The target was a YjgF-like protein.

Target sequence: MSSKIVVYTRKAPAPLPVYSQAITANGVVYCSGSIALDPQTDNLIPGDIKAHAKQCIENLSAVLEGAGSSLEKVVKVNVYLSDMADFEDMNEVYSTYWGSKKPCRTCVAVKTLPLNTDIEIDCIAVL

Starting nanobody, numbered sequentially along the chain: QVQLQESGGGLVQPGGSLRLSCAASGFSANTYSMSWVRQAPGEGREWVSSIRLVTDDTFYAKSVKGRFTIARDNVKNTLYLLMDSLKSDDTAVYYCAKKEMNYFEQRTSWGQGTQVTVSS

A model of the two together, with the target as the first chain:
Amino acid sequence: MSSKIVVYTRKAPAPLPVYSQAITANGVVYCSGSIALDPQTDNLIPGDIKAHAKQCIENLSAVLEGAGSSLEKVVKVNVYLSDMADFEDMNEVYSTYWGSKKPCRTCVAVKTLPLNTDIEIDCIAVL
Amino acid sequence: QVQLQESGGGLVQPGGSLRLSCAASGFSANTYSMSWVRQAPGEGREWVSSIRLVTDDTFYAKSVKGRFTIARDNVKNTLYLLMDSLKSDDTAVYYCAKKEMNYFEQRTSWGQGTQVTVSS
Repeated sequence: MSSKIVVYTRKAPAPLPVYSQAITANGVVYCSGSIALDPQTDNLIPGDIKAHAKQCIENLSAVLEGAGSSLEKVVKVNVYLSDMADFEDMNEVYSTYWGSKKPCRTCVAVKTLPLNTDIEIDCIAVL
Repeated sequence: QVQLQESGGGLVQPGGSLRLSCAASGFSANTYSMSWVRQAPGEGREWVSSIRLVTDDTFYAKSVKGRFTIARDNVKNTLYLLMDSLKSDDTAVYYCAKKEMNYFEQRTSWGQGTQVTVSS
């Protein structure tokens, strides 16, 4: 990694002290996983998987804008669910964010997510 | 041990001002923000304002934006809430909180609270 730039924006949830919201290197933006935190309070928002999926993607959008990128420039998305039963409801929201040139995606269920929440999303974008 | 101690509350007339203080200790590498939260009689707790410890970015609830200012003094480890243009709706117990987070849990430490009463 010849050049590595730390991304920070107040418009997205605070990172924990041990990681960054995103890193840019070699024309690529690497975003940390986002859970459905309210950027102002850093608390999980209330609601169901659809509300949480929306908040995750909007948090990533804020980080990408802070890096000089955007959702349209995302090339890879990872979706982590606490239960695969949420897949269809998550997709209902997810599909509103990408129309053409959709990023490639991995979606899996995991045993435990941070704060015992139901969804976490990360992504990689080009600048 | 006591890690958060609020002070500066009291009785004030509408339109008045108060400064709340919170003496704080017990910070760790996982402590990332401090906040003020209030609880009016018979109500749930309402978030008022937050400050991020590394960047000093500040955030305000819509109900207080433009009237309240959160600030901290890193030398004294003190969090402040400067309250101007107080209204009767601001009557509440005001709590100082600090937030720590790891991947398994988010932990909030609370002070004992200080009463603010706005009455004519």

All structures and binding effects described here are predictions, not measurements, and may be mistaken.

## Variant 1: D56G and Q106K

Combining D56G in CDR2 with Q106K in CDR3 gave a poorer predicted binder than the starting design, which remained the current lead. Binder position 56 made no lasting target contact either way. Q106 had hydrogen-bonded to the backbone of target D42 and rested against L115. Lysine kept L115 but bonded to target N43 instead, while binder K99 lost its own bond to N43. The lysines may have competed, although an effect of D56G could not be excluded.

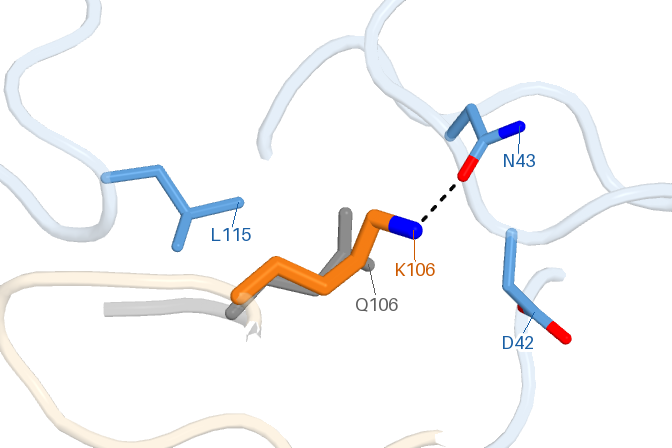
Q106K near target D42, N43 and L115, with the old side chain gray, the new one orange and target residues blue. Each close-up shows one of several predicted models, with close polar atoms joined by dashes; the text follows the consensus of the predictions, so the two can differ.

## Variant 2: R52Y

The CDR2 mutation R52Y was predicted to weaken binding greatly and was discarded. Arginine had formed a salt bridge with target D42, hydrogen-bonded to Y8 and the backbones of A12 and P39, and lain against A14. With tyrosine, the nanobody could not be placed reliably on the target. A neutral ring with one hydroxyl probably could not replace a charged group that donates hydrogen bonds in several directions.

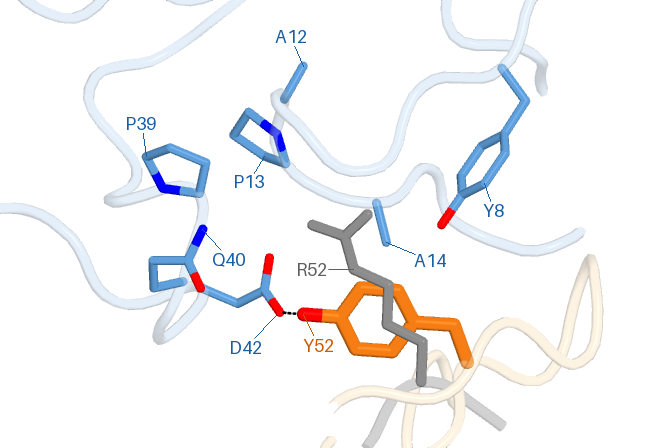
R52Y among target Y8, A12, A14, P39 and D42.

## Variant 3: Y32N

With Y32N in CDR1, the design ranked higher and became the current lead. Tyrosine had leaned on target L16 and D42, whereas the smaller asparagine only grazed D42. Binder K99 gained a hydrogen bond to the backbone of target D42, and binder M101 lost contact with target L115. Removing the ring may have let the D42 loop settle against K99, outweighing the lost packing.

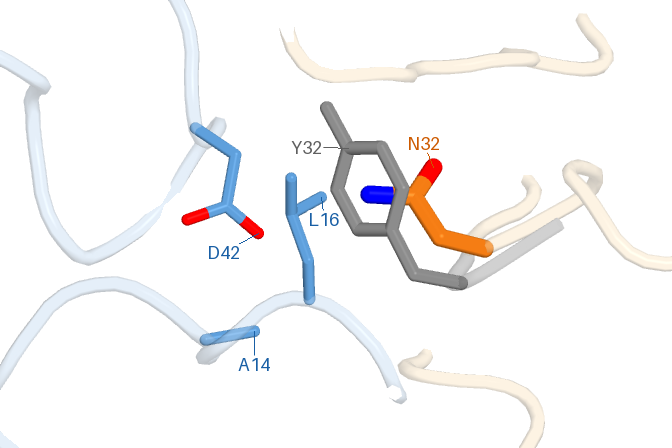
Y32N beside target A14, L16 and D42.

## Variant 4: Q106K

On its own, Q106K ranked lower than the current lead and was dropped. This time lysine preserved glutamine's contacts with the target's D42 backbone and L115, and added a hydrogen bond to N43. Binder M101 regained target L115, but K99 lost its bond to target D42, and Y103 its contact with target P114. A second positive charge on this loop may have disturbed K99.

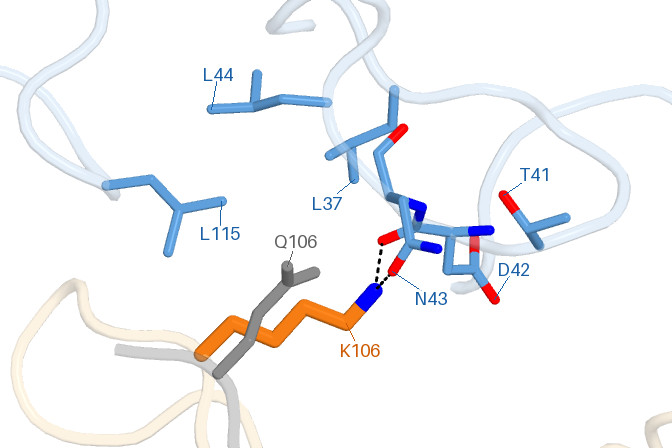
Q106K with target T41, D42, N43 and L115.

## Variant 5: F104Y

F104Y in CDR3 left predicted binding about the same, so the current lead stood. Both rings merely brushed target L115, and the added hydroxyl found no partner on the target.

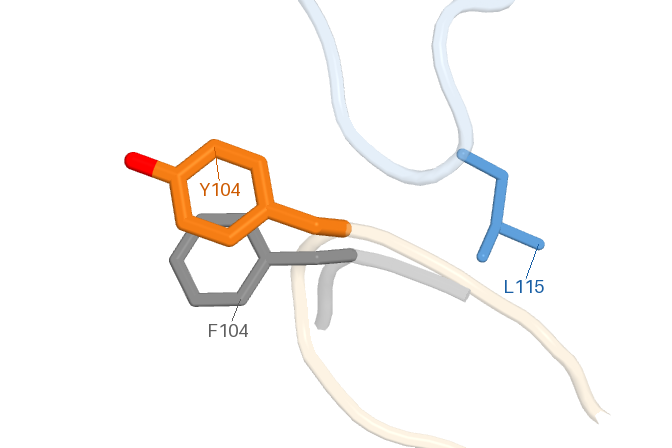
F104Y next to target L115.

## Variant 6: Y103V and Q106K

The variant carrying Y103V and Q106K, both in CDR3, was expected to be a weaker binder and was set aside. Y103 had lain against target L16 and P114, its backbone hydrogen-bonded to that of L115. Valine retained only a faint contact with L115, and K106 touched L115 without glutamine's bond to target D42.

Binder R52 and K99 also lost their salt bridge and hydrogen bond, respectively, to D42. New packing of binder M101 on target L115 and binder F104 on target T112 apparently did not compensate. Since Q106K alone had ranked lower, the share due to valine was uncertain.

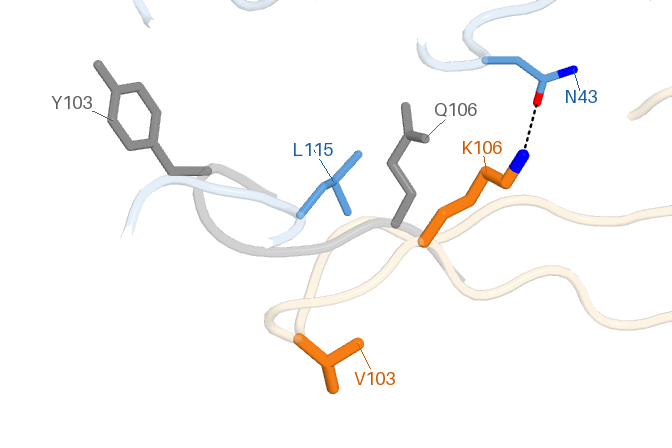
Y103V and Q106K near target N43 and L115, with the old binder laid onto the new pose.

## Variant 7: M101Y

M101Y in CDR3 produced a poorer predicted binder and was not kept. Both side chains rested on target L16, so the contacts did not explain the difference. Flexible methionine may fit against a leucine more easily than a rigid ring does.

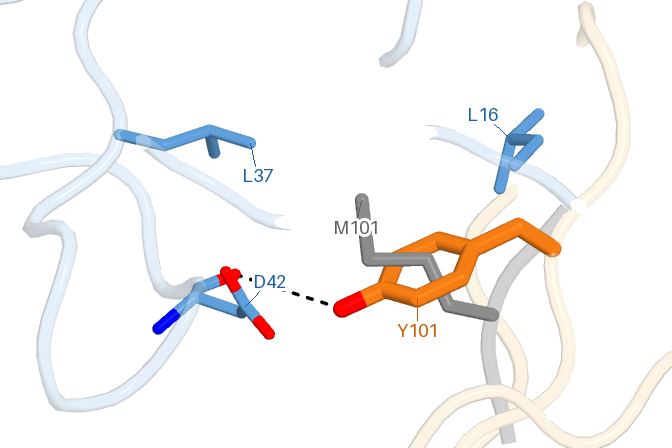
M101Y with target L16, L37 and D42.

## Variant 8: R52E and Q106K

Together, R52E in CDR2 and Q106K in CDR3 ranked far lower and were rejected. No dependable model of the complex emerged. Glutamate would put a negative charge where arginine had paired with target D42, and could not donate hydrogen bonds to the backbones of target A12 and P39. This plausibly explained why the drop exceeded that of Q106K alone.

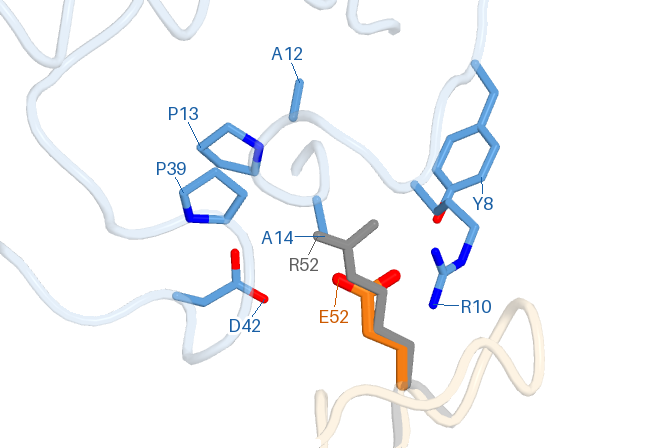
R52E laid onto the earlier design's pose, near target Y8, A12, P39 and D42.

## Variant 9: F104Q

F104Q in CDR3 was predicted to weaken binding, and phenylalanine stayed. Either residue made only glancing contact with target L115, and binder M101 even gained packing against target L37. The contacts gave no clear cause, although an aromatic ring here may help support the shape of CDR3.

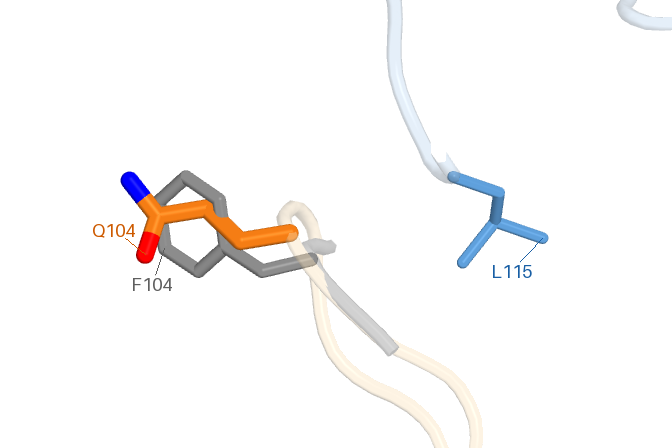
F104Q beside target L115.

## Variant 10: Y103F

The CDR3 variant Y103F ranked about level with the current lead and did not replace it. Phenylalanine kept the backbone hydrogen bond to target L115 and the contact with L16, while trading P114 for V18 and Y19. The hydroxyl thus seemed dispensable, with either ring able to find nonpolar surface nearby.

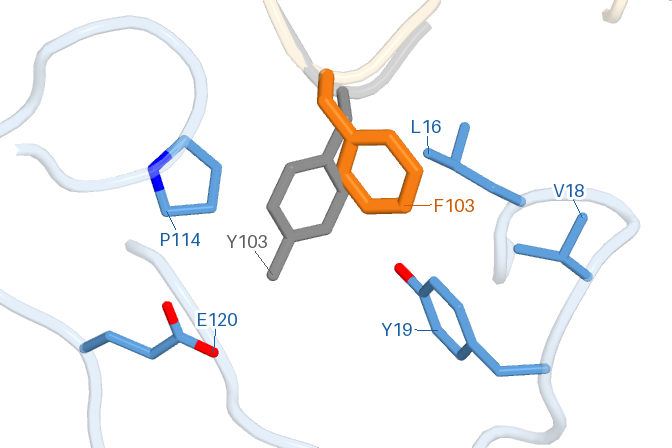
Y103F among target L16, V18, Y19 and P114.

## Variant 11: R52W and T55S

Pairing R52W with T55S in CDR2 yielded a far poorer predicted binder, and neither was retained. The variant had no trustworthy placement on the target. Tryptophan is bulky and cannot reproduce arginine's salt bridge to target D42, while serine lacks a methyl group that may have helped T55 sit against target Y8. Their effects were not separated, but the result resembled that of R52Y.

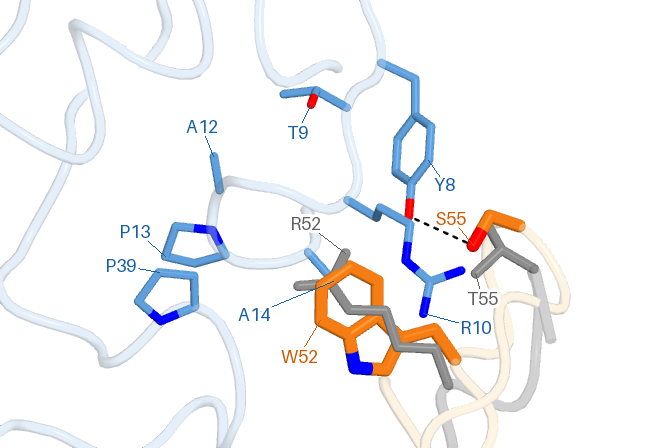
R52W and T55S near target Y8, R10, A12 and P39.

## Variant 12: N102T

N102T in CDR3 was predicted to strengthen binding and joined Y32N in the current lead. Threonine, like asparagine, only skimmed target L16 and L115, leaving the gain unexplained by contacts. Its branched side chain may have steadied the loop between binder M101 and Y103, which both met target L16.

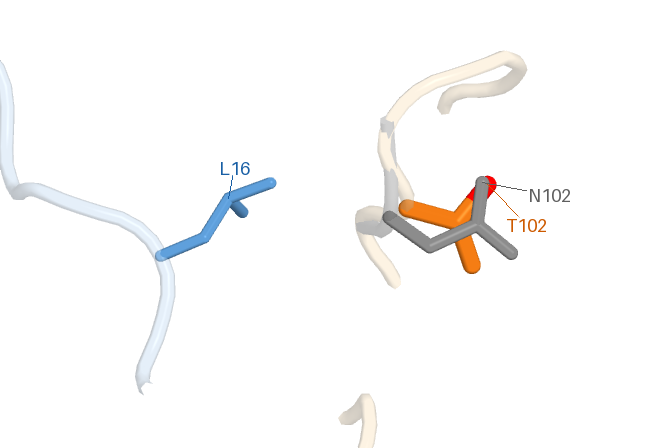
N102T next to target L16.

## Variant 13: T58E

T58E in CDR2 made little difference to the ranking and was not adopted. Both residues hydrogen-bonded to target R10 through their own backbone, an interaction that needs no particular side chain. Despite its complementary charge, glutamate formed no salt bridge with R10.

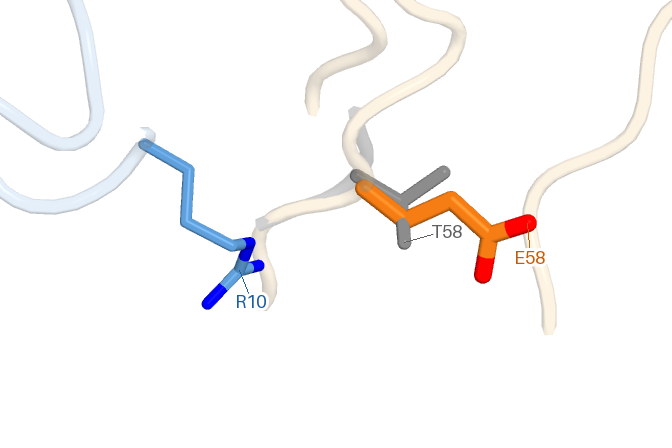
T58E beside target R10.

## Variant 14: V54R and Q106A

With V54R in CDR2 and Q106A in CDR3, the design was expected to be a stronger binder, and both entered the current lead. Valine had made no persistent target contact, whereas the longer arginine reached target P17. Alanine gave up glutamine's hydrogen bond to the backbone of target D42 and most of its contact with L115. Those interactions were evidently expendable in this pairing, but either mutation could have supplied the gain.

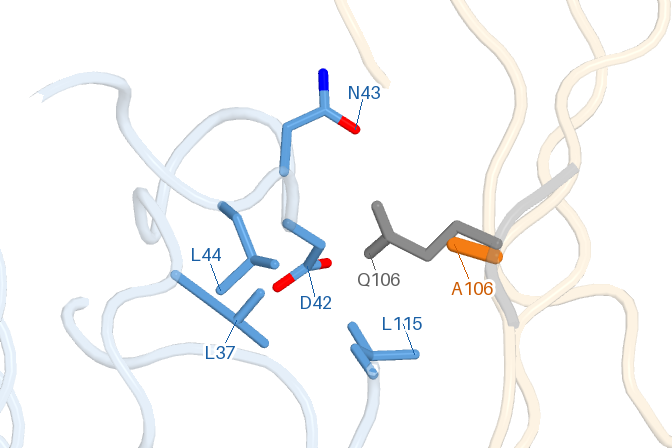
Q106A with target L37, D42, N43 and L115.

## Variant 15: S50K and R52K

The CDR2 mutations S50K and R52K ranked far below the current lead, which was retained. S50 had scarcely reached target Q40, while R52 had linked the target loops carrying A12 and D42. The complex could no longer be modelled with confidence. Lysine 52 kept the charge but probably not arginine's spread of hydrogen bonds, and lysine 50 may have added crowding or repulsion.

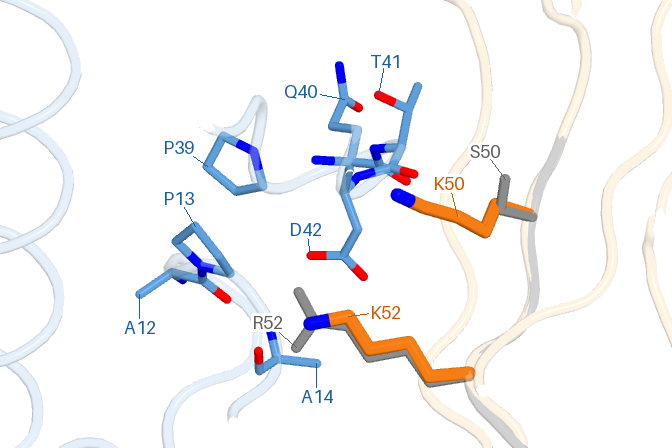
S50K and R52K laid onto the earlier design's pose, near target A12, P39, Q40 and D42.

## Variant 16: N32V and R52K

N32V in CDR1 with R52K in CDR2 was predicted to weaken binding sharply, and the current lead was unchanged. Valine, like asparagine, only grazed target D42. Lysine preserved the salt bridge to D42 and the bond to the P39 backbone, but lost target Y8, A12 and A14. Binder T55 also lost its hydrogen bond to Y8.

New contacts from binder S33 and K99 to target D42, and from binder S50 to the backbone of target Q40, did not make up the difference. Charge alone seemed insufficient at position 52, though N32V may have contributed.

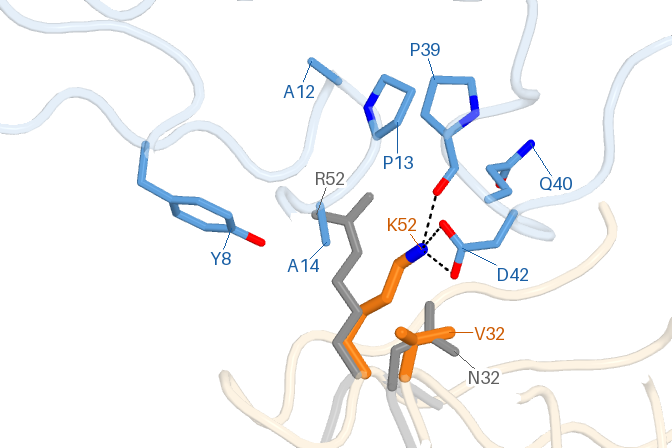
N32V and R52K among target Y8, A12, A14, P39 and D42.

## The final design

The best design was variant 14, carrying Y32N, V54R, N102T and Q106A. It ranked far higher than the starting nanobody, and its interface was predicted with confidence.

Final sequence: QVQLQESGGGLVQPGGSLRLSCAASGFSANTNSMSWVRQAPGEGREWVSSIRLRTDDTFYAKSVKGRFTIARDNVKNTLYLLMDSLKSDDTAVYYCAKKEMTYFEARTSWGQGTQVTVSS

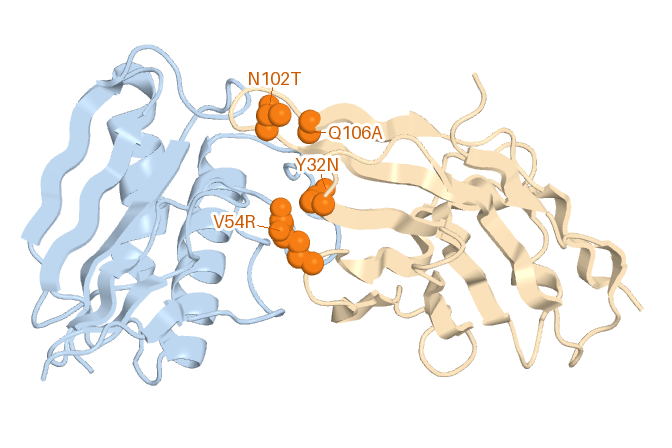
The final complex, with the target pale blue, the binder pale orange and side chains that differ from the start as orange spheres.

## What the predictions favored

Above all, the predictions favored arginine at binder position 52, where it joined a salt bridge to target D42 with hydrogen bonds to Y8 and the loop backbones. Nearby, binder T55 and D57 hydrogen-bonded to target Y8, and acidic D57 paired with target R10. The binder's aromatic W47 and F59 lay against target Q40 and its surroundings. None of these supporting residues was varied alone.

In CDR3, the preferred arrangement had K99 bonding to the target's T41 to N43 stretch, methionine at 101 against target L16 and L37, and phenylalanine or tyrosine at 103 and 104. Gains came from the margins of the interface: asparagine at 32, threonine at 102, and arginine at 54 together with alanine at 106.

The changes to avoid were replacing R52, placing lysine at 106, enlarging M101 to tyrosine and exchanging the ring at 104 for glutamine. Overall, the predictions favored refining the edges while preserving the hydrogen bonds that R52 and K99 made to the target's loops.